# Side-chain swaps in a nanobody against endoribonuclease L-PSP

The target was endoribonuclease L-PSP from Pseudomonadota.

Target sequence: MRVEFNMVTGAPKRIAPYSHSVLCGDFLMVTGQMPIDPTTNEWVRGSIENQTMVVMENIKNILMYSQMSIRNIVQCRVFLSSMELYDKFNVVYEKIFVDGDLPARTCIAVSGLAGDADVEIDVIACRRTD

Starting nanobody, numbered sequentially along the chain: QVQLVESGGGLVQAGGSLRLSCAASGYNFSDYNMGWFRQAPGKEREGVAAMDASFGVELYADSVKGRFTISRDKGKNTVYLQMDSLKPEDTATYYCAASLTFSNFGKNWHWGQGTQVTVSS

Modelled complex:
Amino acid sequence: MRVEFNMVTGAPKRIAPYSHSVLCGDFLMVTGQMPIDPTTNEWVRGSIENQTMVVMENIKNILMYSQMSIRNIVQCRVFLSSMELYDKFNVVYEKIFVDGDLPARTCIAVSGLAGDADVEIDVIACRRTD
Amino acid sequence: QVQLVESGGGLVQAGGSLRLSCAASGYNFSDYNMGWFRQAPGKEREGVAAMDASFGVELYADSVKGRFTISRDKGKNTVYLQMDSLKPEDTATYYCAASLTFSNFGKNWHWGQGTQVTVSS
């Protein structure tokens, strides 16, 4: 079984000990993405919708490095700074997956996120076999 | 280089509608995140609506949700803001903005010159 530890050009600069993604056979594990602008490496502040868009764009770019897309995501884990953000988060999240299959999901609030972010998301993607 | 030109502003009575247009020129227009911002006299510029390039997702400020709609015509390299049920507090200069990457909303984006919208009671 092939295992690749990837650092992805154009993803946010590493700020802790992790790979951007790890390919294990047909599965790609993407490290928890944070609302960081990958060109400036500045934290994106503001609405949960804006932060979520940045996070998902970072995930998309990491997937593309491994020739995958949002359509390959089979699992999302979503970490919010507060459940008060849940409804607004869900509105933008659903739009990202419109016209496709929804991944399995865990969505919880946590006591703290890196950089005082309001959202962090990791995903597992799978190569299509059909 | 991205260049943005807004049009469609004007005077309208409260409850009325306007459609703003933003003509964009530059490489790969479809790769840019587009947004509309506004600034009233004596106030800070604020985000109104945005459309991301990657997913086509539309984002709106709470004050305009259900009244304003952002849209894009890829064939004409134009982004629009349909403004319905206008209120006097919507009076502002409206700016179109573009960026290749999502960042702090509006920060470090390319900006147009702006178009005036005035809503009378």

All structures and binding effects were computed, not measured.

## Asn33Asp

The nanobody's Asn33, in CDR1, had no steady contact with the target. The swap was predicted to destabilize the complex severely, and the mutant could not be placed reliably. The added negative charge may have repelled the target's nearby Glu57.

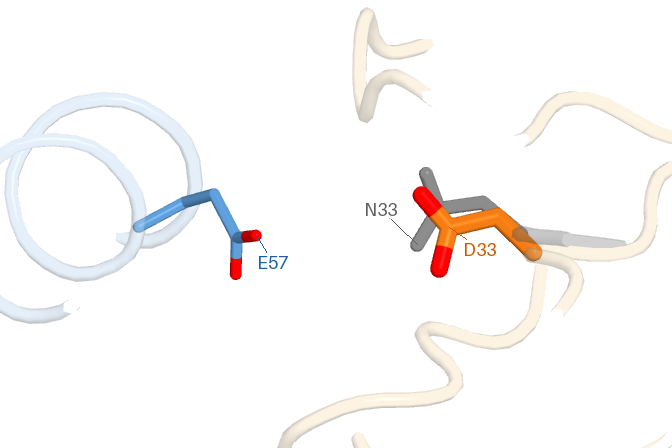
Asn33Asp near target Glu57, with the old side chain gray, the new one orange and target residues blue. The close-ups each come from a single predicted structure, whose polar contacts are dashed; a bond that most other predictions lack is treated as absent in the text.

## Val57Leu + Ser103His

Val57 in CDR2 rested against target Met53 and Lys95, and Ser103 in CDR3 against target Asp37. This mutant was expected to be a much weaker binder. No dependable binding mode emerged, perhaps because one or both larger side chains crowded the interface.

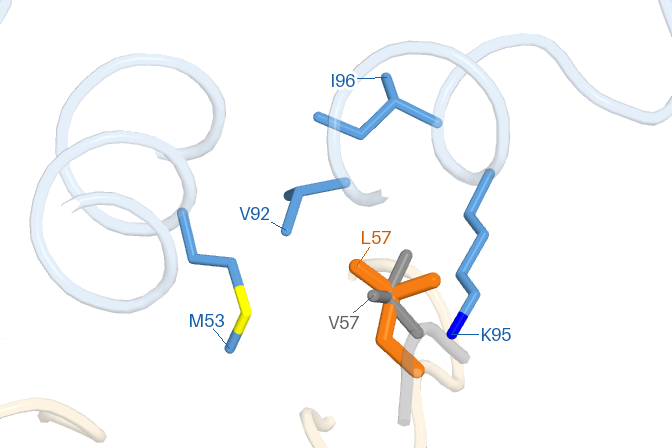
Val57Leu with target Met53, Val92, Lys95 and Ile96.

## Phe102Lys + Asn104Asp + Phe105Tyr

In CDR3, Phe102 contacted target Asn50 and Met53, Asn104 met target Val44, and Phe105 grazed target Asn50. The combination was predicted to be damaging, and its placement was uncertain. A charged lysine plausibly suited Met53 poorly, though the swaps' effects could not be separated.

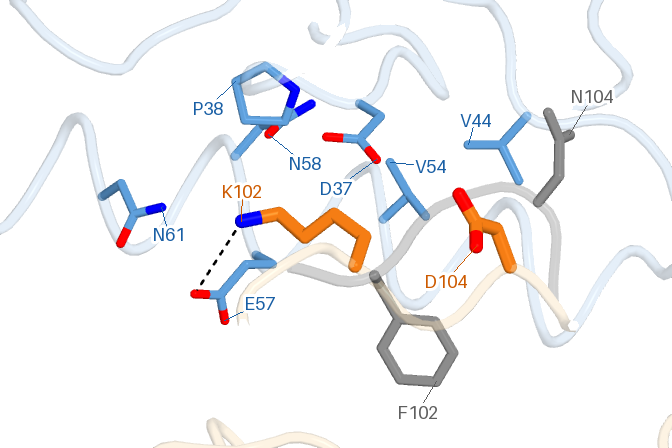
Phe102Lys and Asn104Asp near target Asp37, Val44, Val54 and Glu57.

## Asp52Gln + Val57Pro + Phe102Asn

All three original residues touched target Met53, and Asp52 also sat near the like-charged target Glu57. A far weaker binder was expected, with no trustworthy pose. Proline may have distorted CDR2, or losing the phenyl ring may have uncovered Met53.

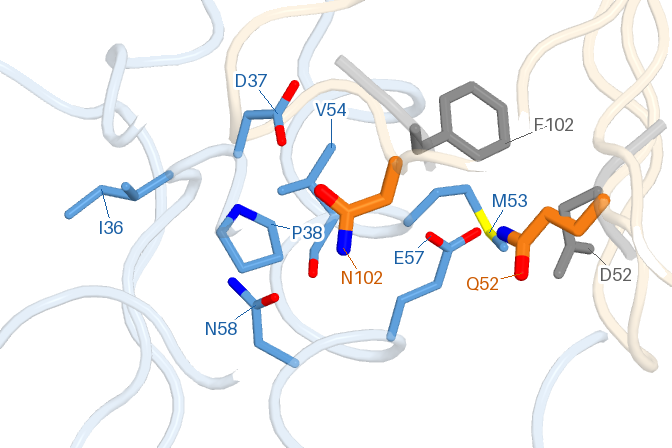
Phe102Asn and Asp52Gln overlaid on the earlier pose, near target Met53, Val54 and Glu57.

## Asn104Phe

Asn104 lay against Val44 in a target loop. Phenylalanine was predicted to destabilize the complex. It only brushed target Asn50, and the nanobody's Ser103 lost target Asp37, suggesting that the ring displaced this stretch of CDR3.

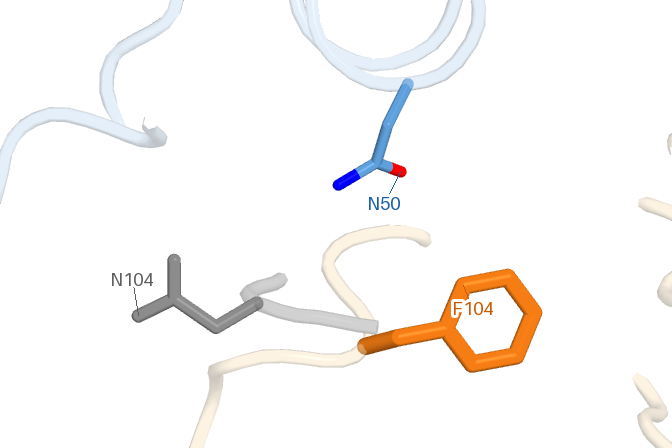
Asn104Phe near target Asn50, with the old binder overlaid on the new pose.

## Asn33Arg + Ser54Thr

Asn33 lacked a steady partner, while Ser54 in CDR2 touched target Lys60. Together the swaps were predicted to be highly damaging. The binding mode was unresolved, so no contacts explained the loss.

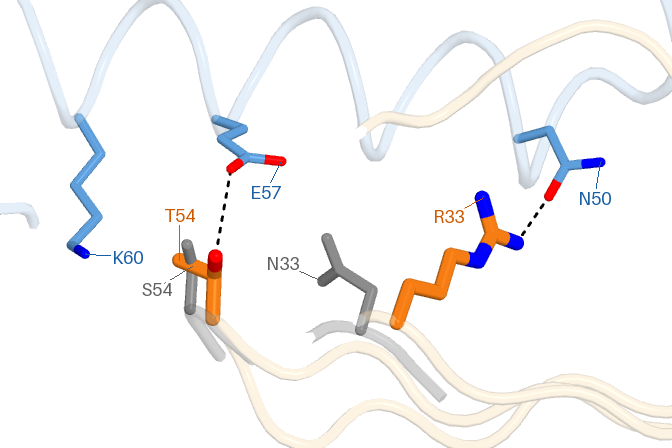
Ser54Thr and Asn33Arg with target Asn50, Glu57 and Lys60.

## Asp52Ser + Phe105Leu

Asp52 touched target Met53 but held its negative charge near target Glu57, and Phe105 only skimmed target Asn50. This pair was predicted to stabilize the complex and became the baseline. Ser52 kept the Met53 contact without the charge, while Leu105 settled against Asn50. Reduced repulsion, a closer fit or both could account for the gain.

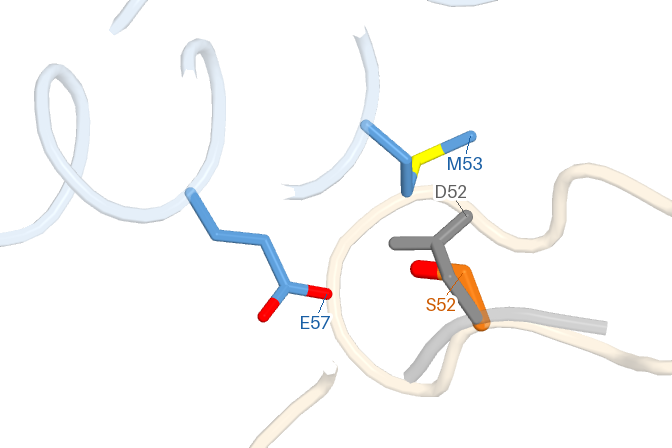
Asp52Ser beside target Met53 and Glu57.

## Asn104Asp

In the new baseline, Asn104 touched target Val44 and hydrogen-bonded to the backbone of target Trp43 and Arg45. The swap was predicted to be tolerated, with no clear gain, and was not kept. Aspartate retained the Val44 contact and the Arg45 bond but lost the Trp43 bond. Its similar shape probably preserved enough of the fit.

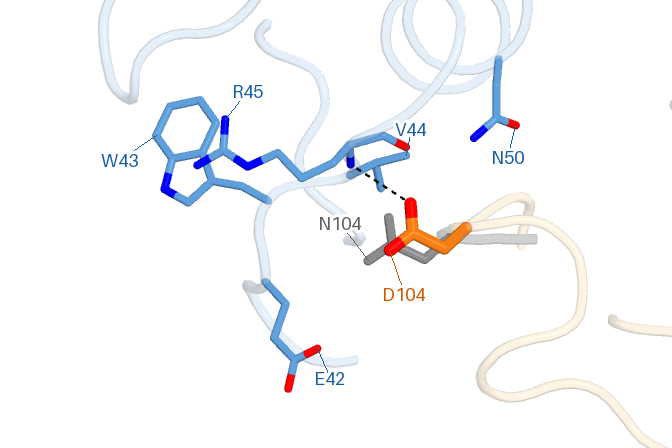
Asn104Asp beside target Trp43, Val44 and Arg45.

## Phe55Val + Phe102Tyr + Asn104Leu

Phe55 in CDR2 nestled among target Met53, Met56, Glu57, Lys60, Ile70 and Ile96. Phe102 touched target Met53, and Asn104 bonded to the target loop. The mutant was expected to bind far more weakly and had no convincing pose. Valine would fill less of Phe55's pocket and leucine cannot form side-chain hydrogen bonds, but neither was tested alone.

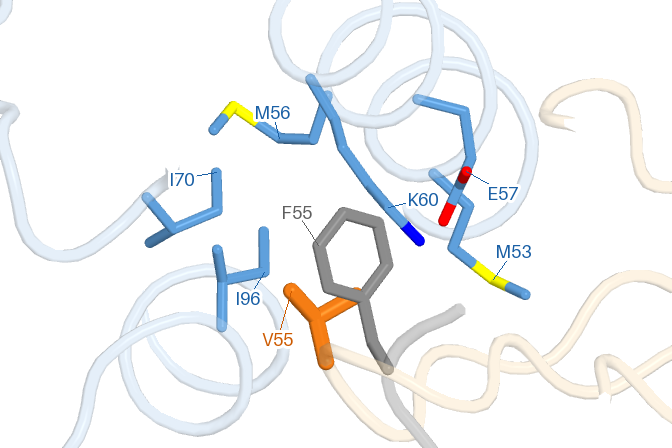
Phe55Val among target Met53, Met56, Ile70 and Ile96.

## Phe55Lys + Ser103Phe

Phe55 occupied that largely hydrophobic pocket, and Ser103 touched target Asp37. Swapping both was predicted to destabilize the complex greatly, leaving its arrangement uncertain. One likely cost was putting a charge among methionines and isoleucines, close to target Lys60.

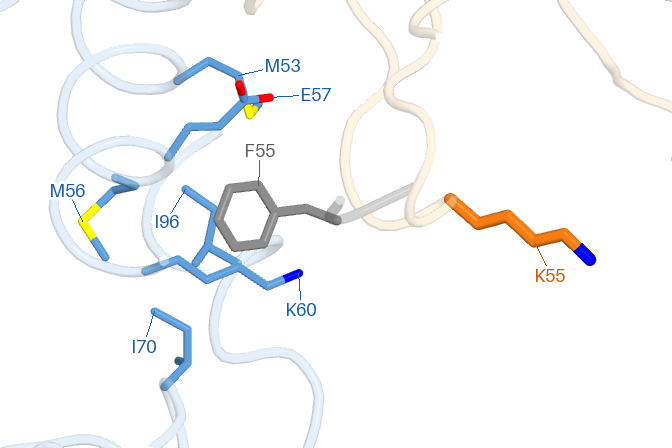
Phe55Lys overlaid on the earlier pose, among target Met53, Met56, Lys60 and Ile96.

## Ser103Phe

Here Ser103, the neighbor of target Asp37, was swapped alone. The result was expected to be a weaker binder. The ring reached target Val44 and Val54 instead, but its bulk may have strained CDR3. The loss was milder than in the preceding mutant, suggesting that Phe55Lys had added damage of its own.

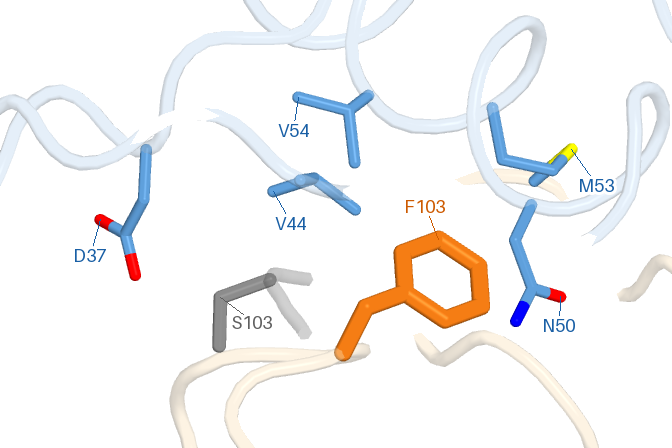
Ser103Phe with target Asp37, Val44 and Val54.

## Val57Tyr + Asn104Lys + Leu105Glu

Val57 contacted target Met53 and Lys95, Asn104 gripped the target loop's backbone, and Leu105 leaned on target Asn50. These swaps were predicted to be very damaging. With no reliable model of the complex, extra bulk and the two new charges all remained possible causes.

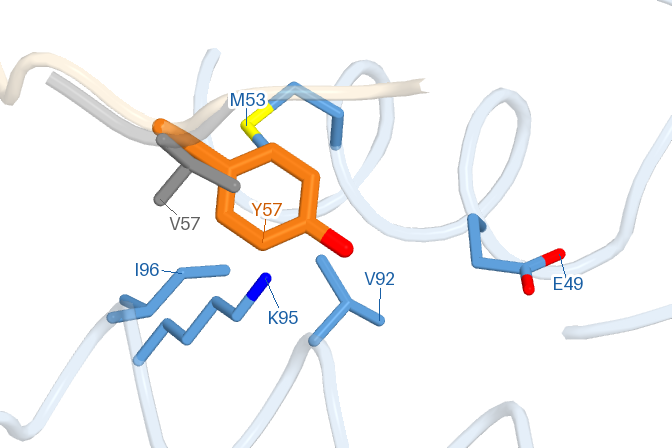
Val57Tyr overlaid on the earlier pose, near target Met53, Val92, Lys95 and Ile96.

## Asn104Tyr

Asn104 linked CDR3 to target Trp43, Val44 and Arg45. Tyrosine was predicted to destabilize the complex. Both it and the nanobody's Leu59 picked up contact with target Asn50, but position 104 no longer held the loop. As with phenylalanine, the ring seemed too large for the asparagine's site.

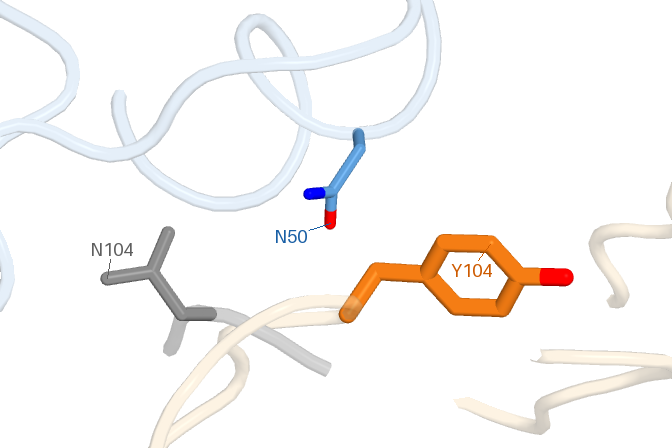
Asn104Tyr near target Asn50, with the old binder overlaid on the new pose.

## Ser103Gly

Ser103 sat against target Asp37. Removing its side chain was predicted to be advantageous, and this mutant became the baseline. Gly103 formed a backbone hydrogen bond to target Asn50. Its small size and flexibility probably let CDR3 approach the target helix more favorably, consistent with phenylalanine faring poorly here.

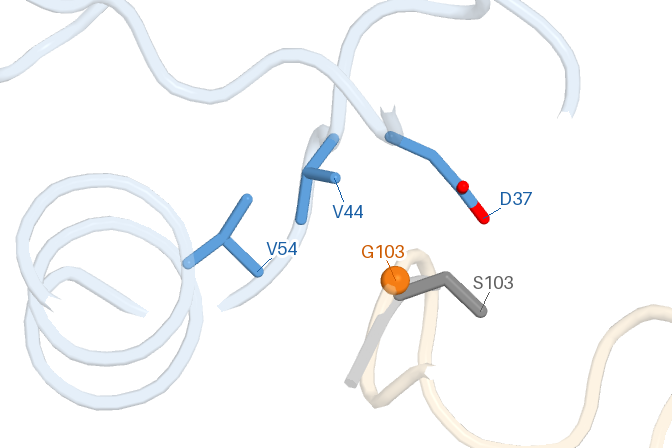
Ser103Gly near target Asp37, Val44 and Val54.

## Ser30Asp

Ser30 in CDR1 made no lasting contact with the target. The swap was predicted to be essentially neutral, and the baseline stayed unchanged. Aspartate found no partner either, which probably explained the indifference.

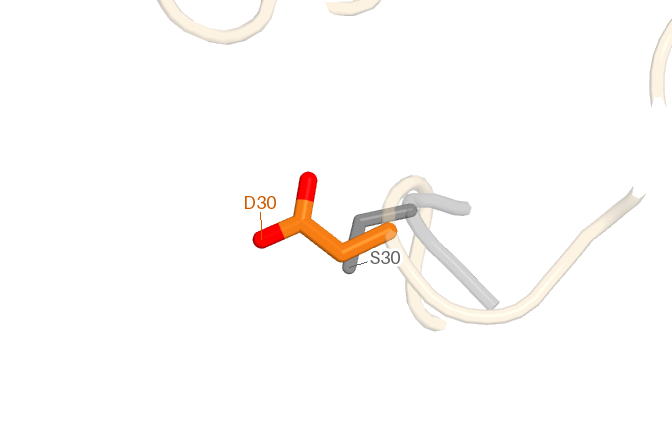
Ser30Asp, with no target residue close enough to draw.

## Ser30Asp + Ser52Asn + Glu58Asp

Ser30 was clear of the target, Ser52 touched target Met53, and Glu58 made only glancing contact with target Lys95. This mutant was expected to be a stronger binder, and all three swaps entered the baseline.

Asn52 kept Met53 and hydrogen-bonded to target Glu57, while Asp58 made a backbone hydrogen bond to Lys95. The nanobody's Ser54 also gained contact with Glu57, although its Asp62 came near the like-charged target Glu49. Since Asp30 still touched nothing and had been neutral alone, the benefit probably came from one or both CDR2 swaps. Asparagine resembles the original Asp52 in shape, but can donate a hydrogen bond to glutamate instead of repelling it.

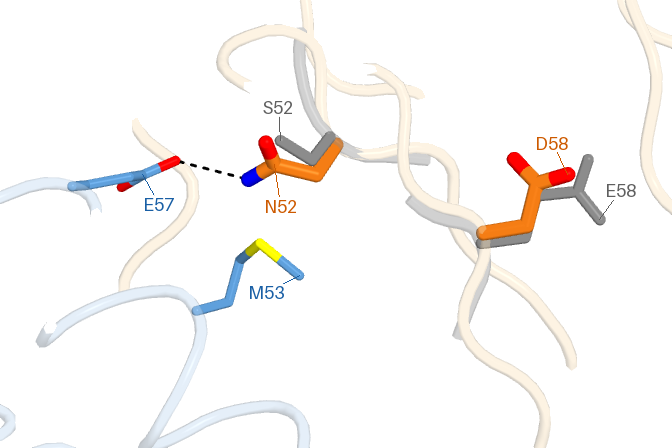
Ser52Asn and Glu58Asp, with target Met53 and Glu57.

## Asn33Ser + Phe102Leu

Asn33 now lightly touched target Glu57, and Phe102 rested on target Met53. The pair was predicted to destabilize the complex sharply, and no credible pose was found. Leucine may have covered Met53 less well, or Asn33 may have helped organize the binding loops.

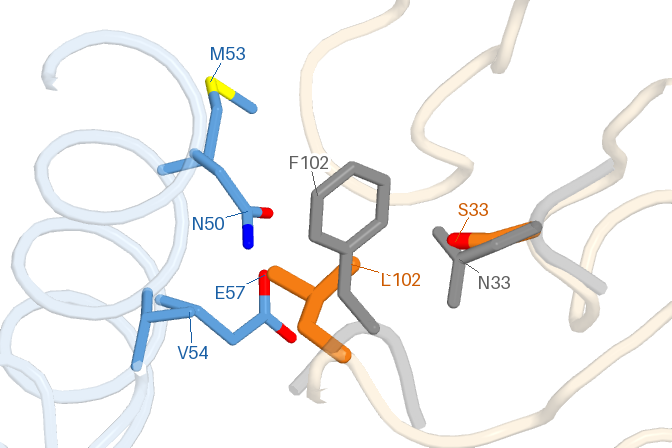
Phe102Leu and Asn33Ser near target Asn50, Met53, Val54 and Glu57.

## Phe55Tyr

Phe55 still filled the pocket between target Met53, Met56, Glu57, Lys60, Ile70 and Ile96. Adding a hydroxyl was predicted to be severely damaging. Yet tyrosine kept those neighbors and hydrogen-bonded to the backbone of Met56, and the nanobody's Leu105 gained side-chain contact with target Asn50. The contacts did not explain the loss, though burying a polar group in a snug pocket may have cost more than the bond repaid.

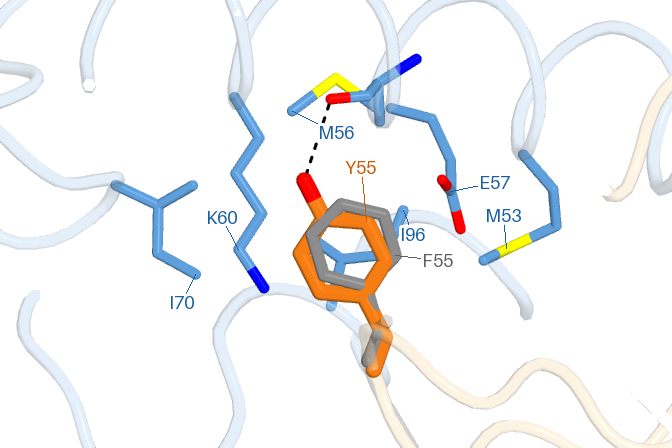
Phe55Tyr among target Met53, Met56, Ile70 and Ile96.

## The best design and what this target favored

The best design carried Ser30Asp + Asp52Asn + Glu58Asp + Ser103Gly + Phe105Leu. It was expected to be a much stronger binder than the starting nanobody, and its interface was modelled with confidence.

Final sequence: QVQLVESGGGLVQAGGSLRLSCAASGYNFDDYNMGWFRQAPGKEREGVAAMNASFGVDLYADSVKGRFTISRDKGKNTVYLQMDSLKPEDTATYYCAASLTFGNLGKNWHWGQGTQVTVSS

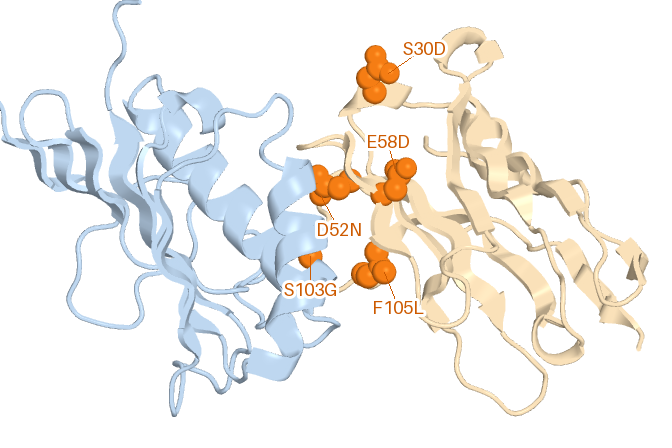
The final complex, with the target pale blue, the nanobody pale orange and the changed side chains as orange spheres.

The predictions favored a hydrophobic core around target Met53, with nanobody Phe55 in the adjoining pocket and Val57, Leu59 and Phe102 alongside. Beside target Glu57, they favored neutral hydrogen-bonding residues, namely Asn52 and Ser54.

In CDR3, the preferred arrangement had Gly103 and Leu105 bonding through their backbones to target Asn50, and a compact polar residue at 104 holding the Trp43–Arg45 loop. At the edges, nanobody Asp62, Lys65 and Lys107 formed salt bridges with target Lys88, Glu49 and Glu42, respectively, though these pairings were never varied.

The predictions argued against aromatic rings at nanobody positions 103 and 104, a hydroxyl on Phe55, and acidic side chains near target Glu57. Every mutant that altered Asn33, Val57 or Phe102 also fared poorly, but only Asn33 was changed alone, so the case for keeping the other two was less certain.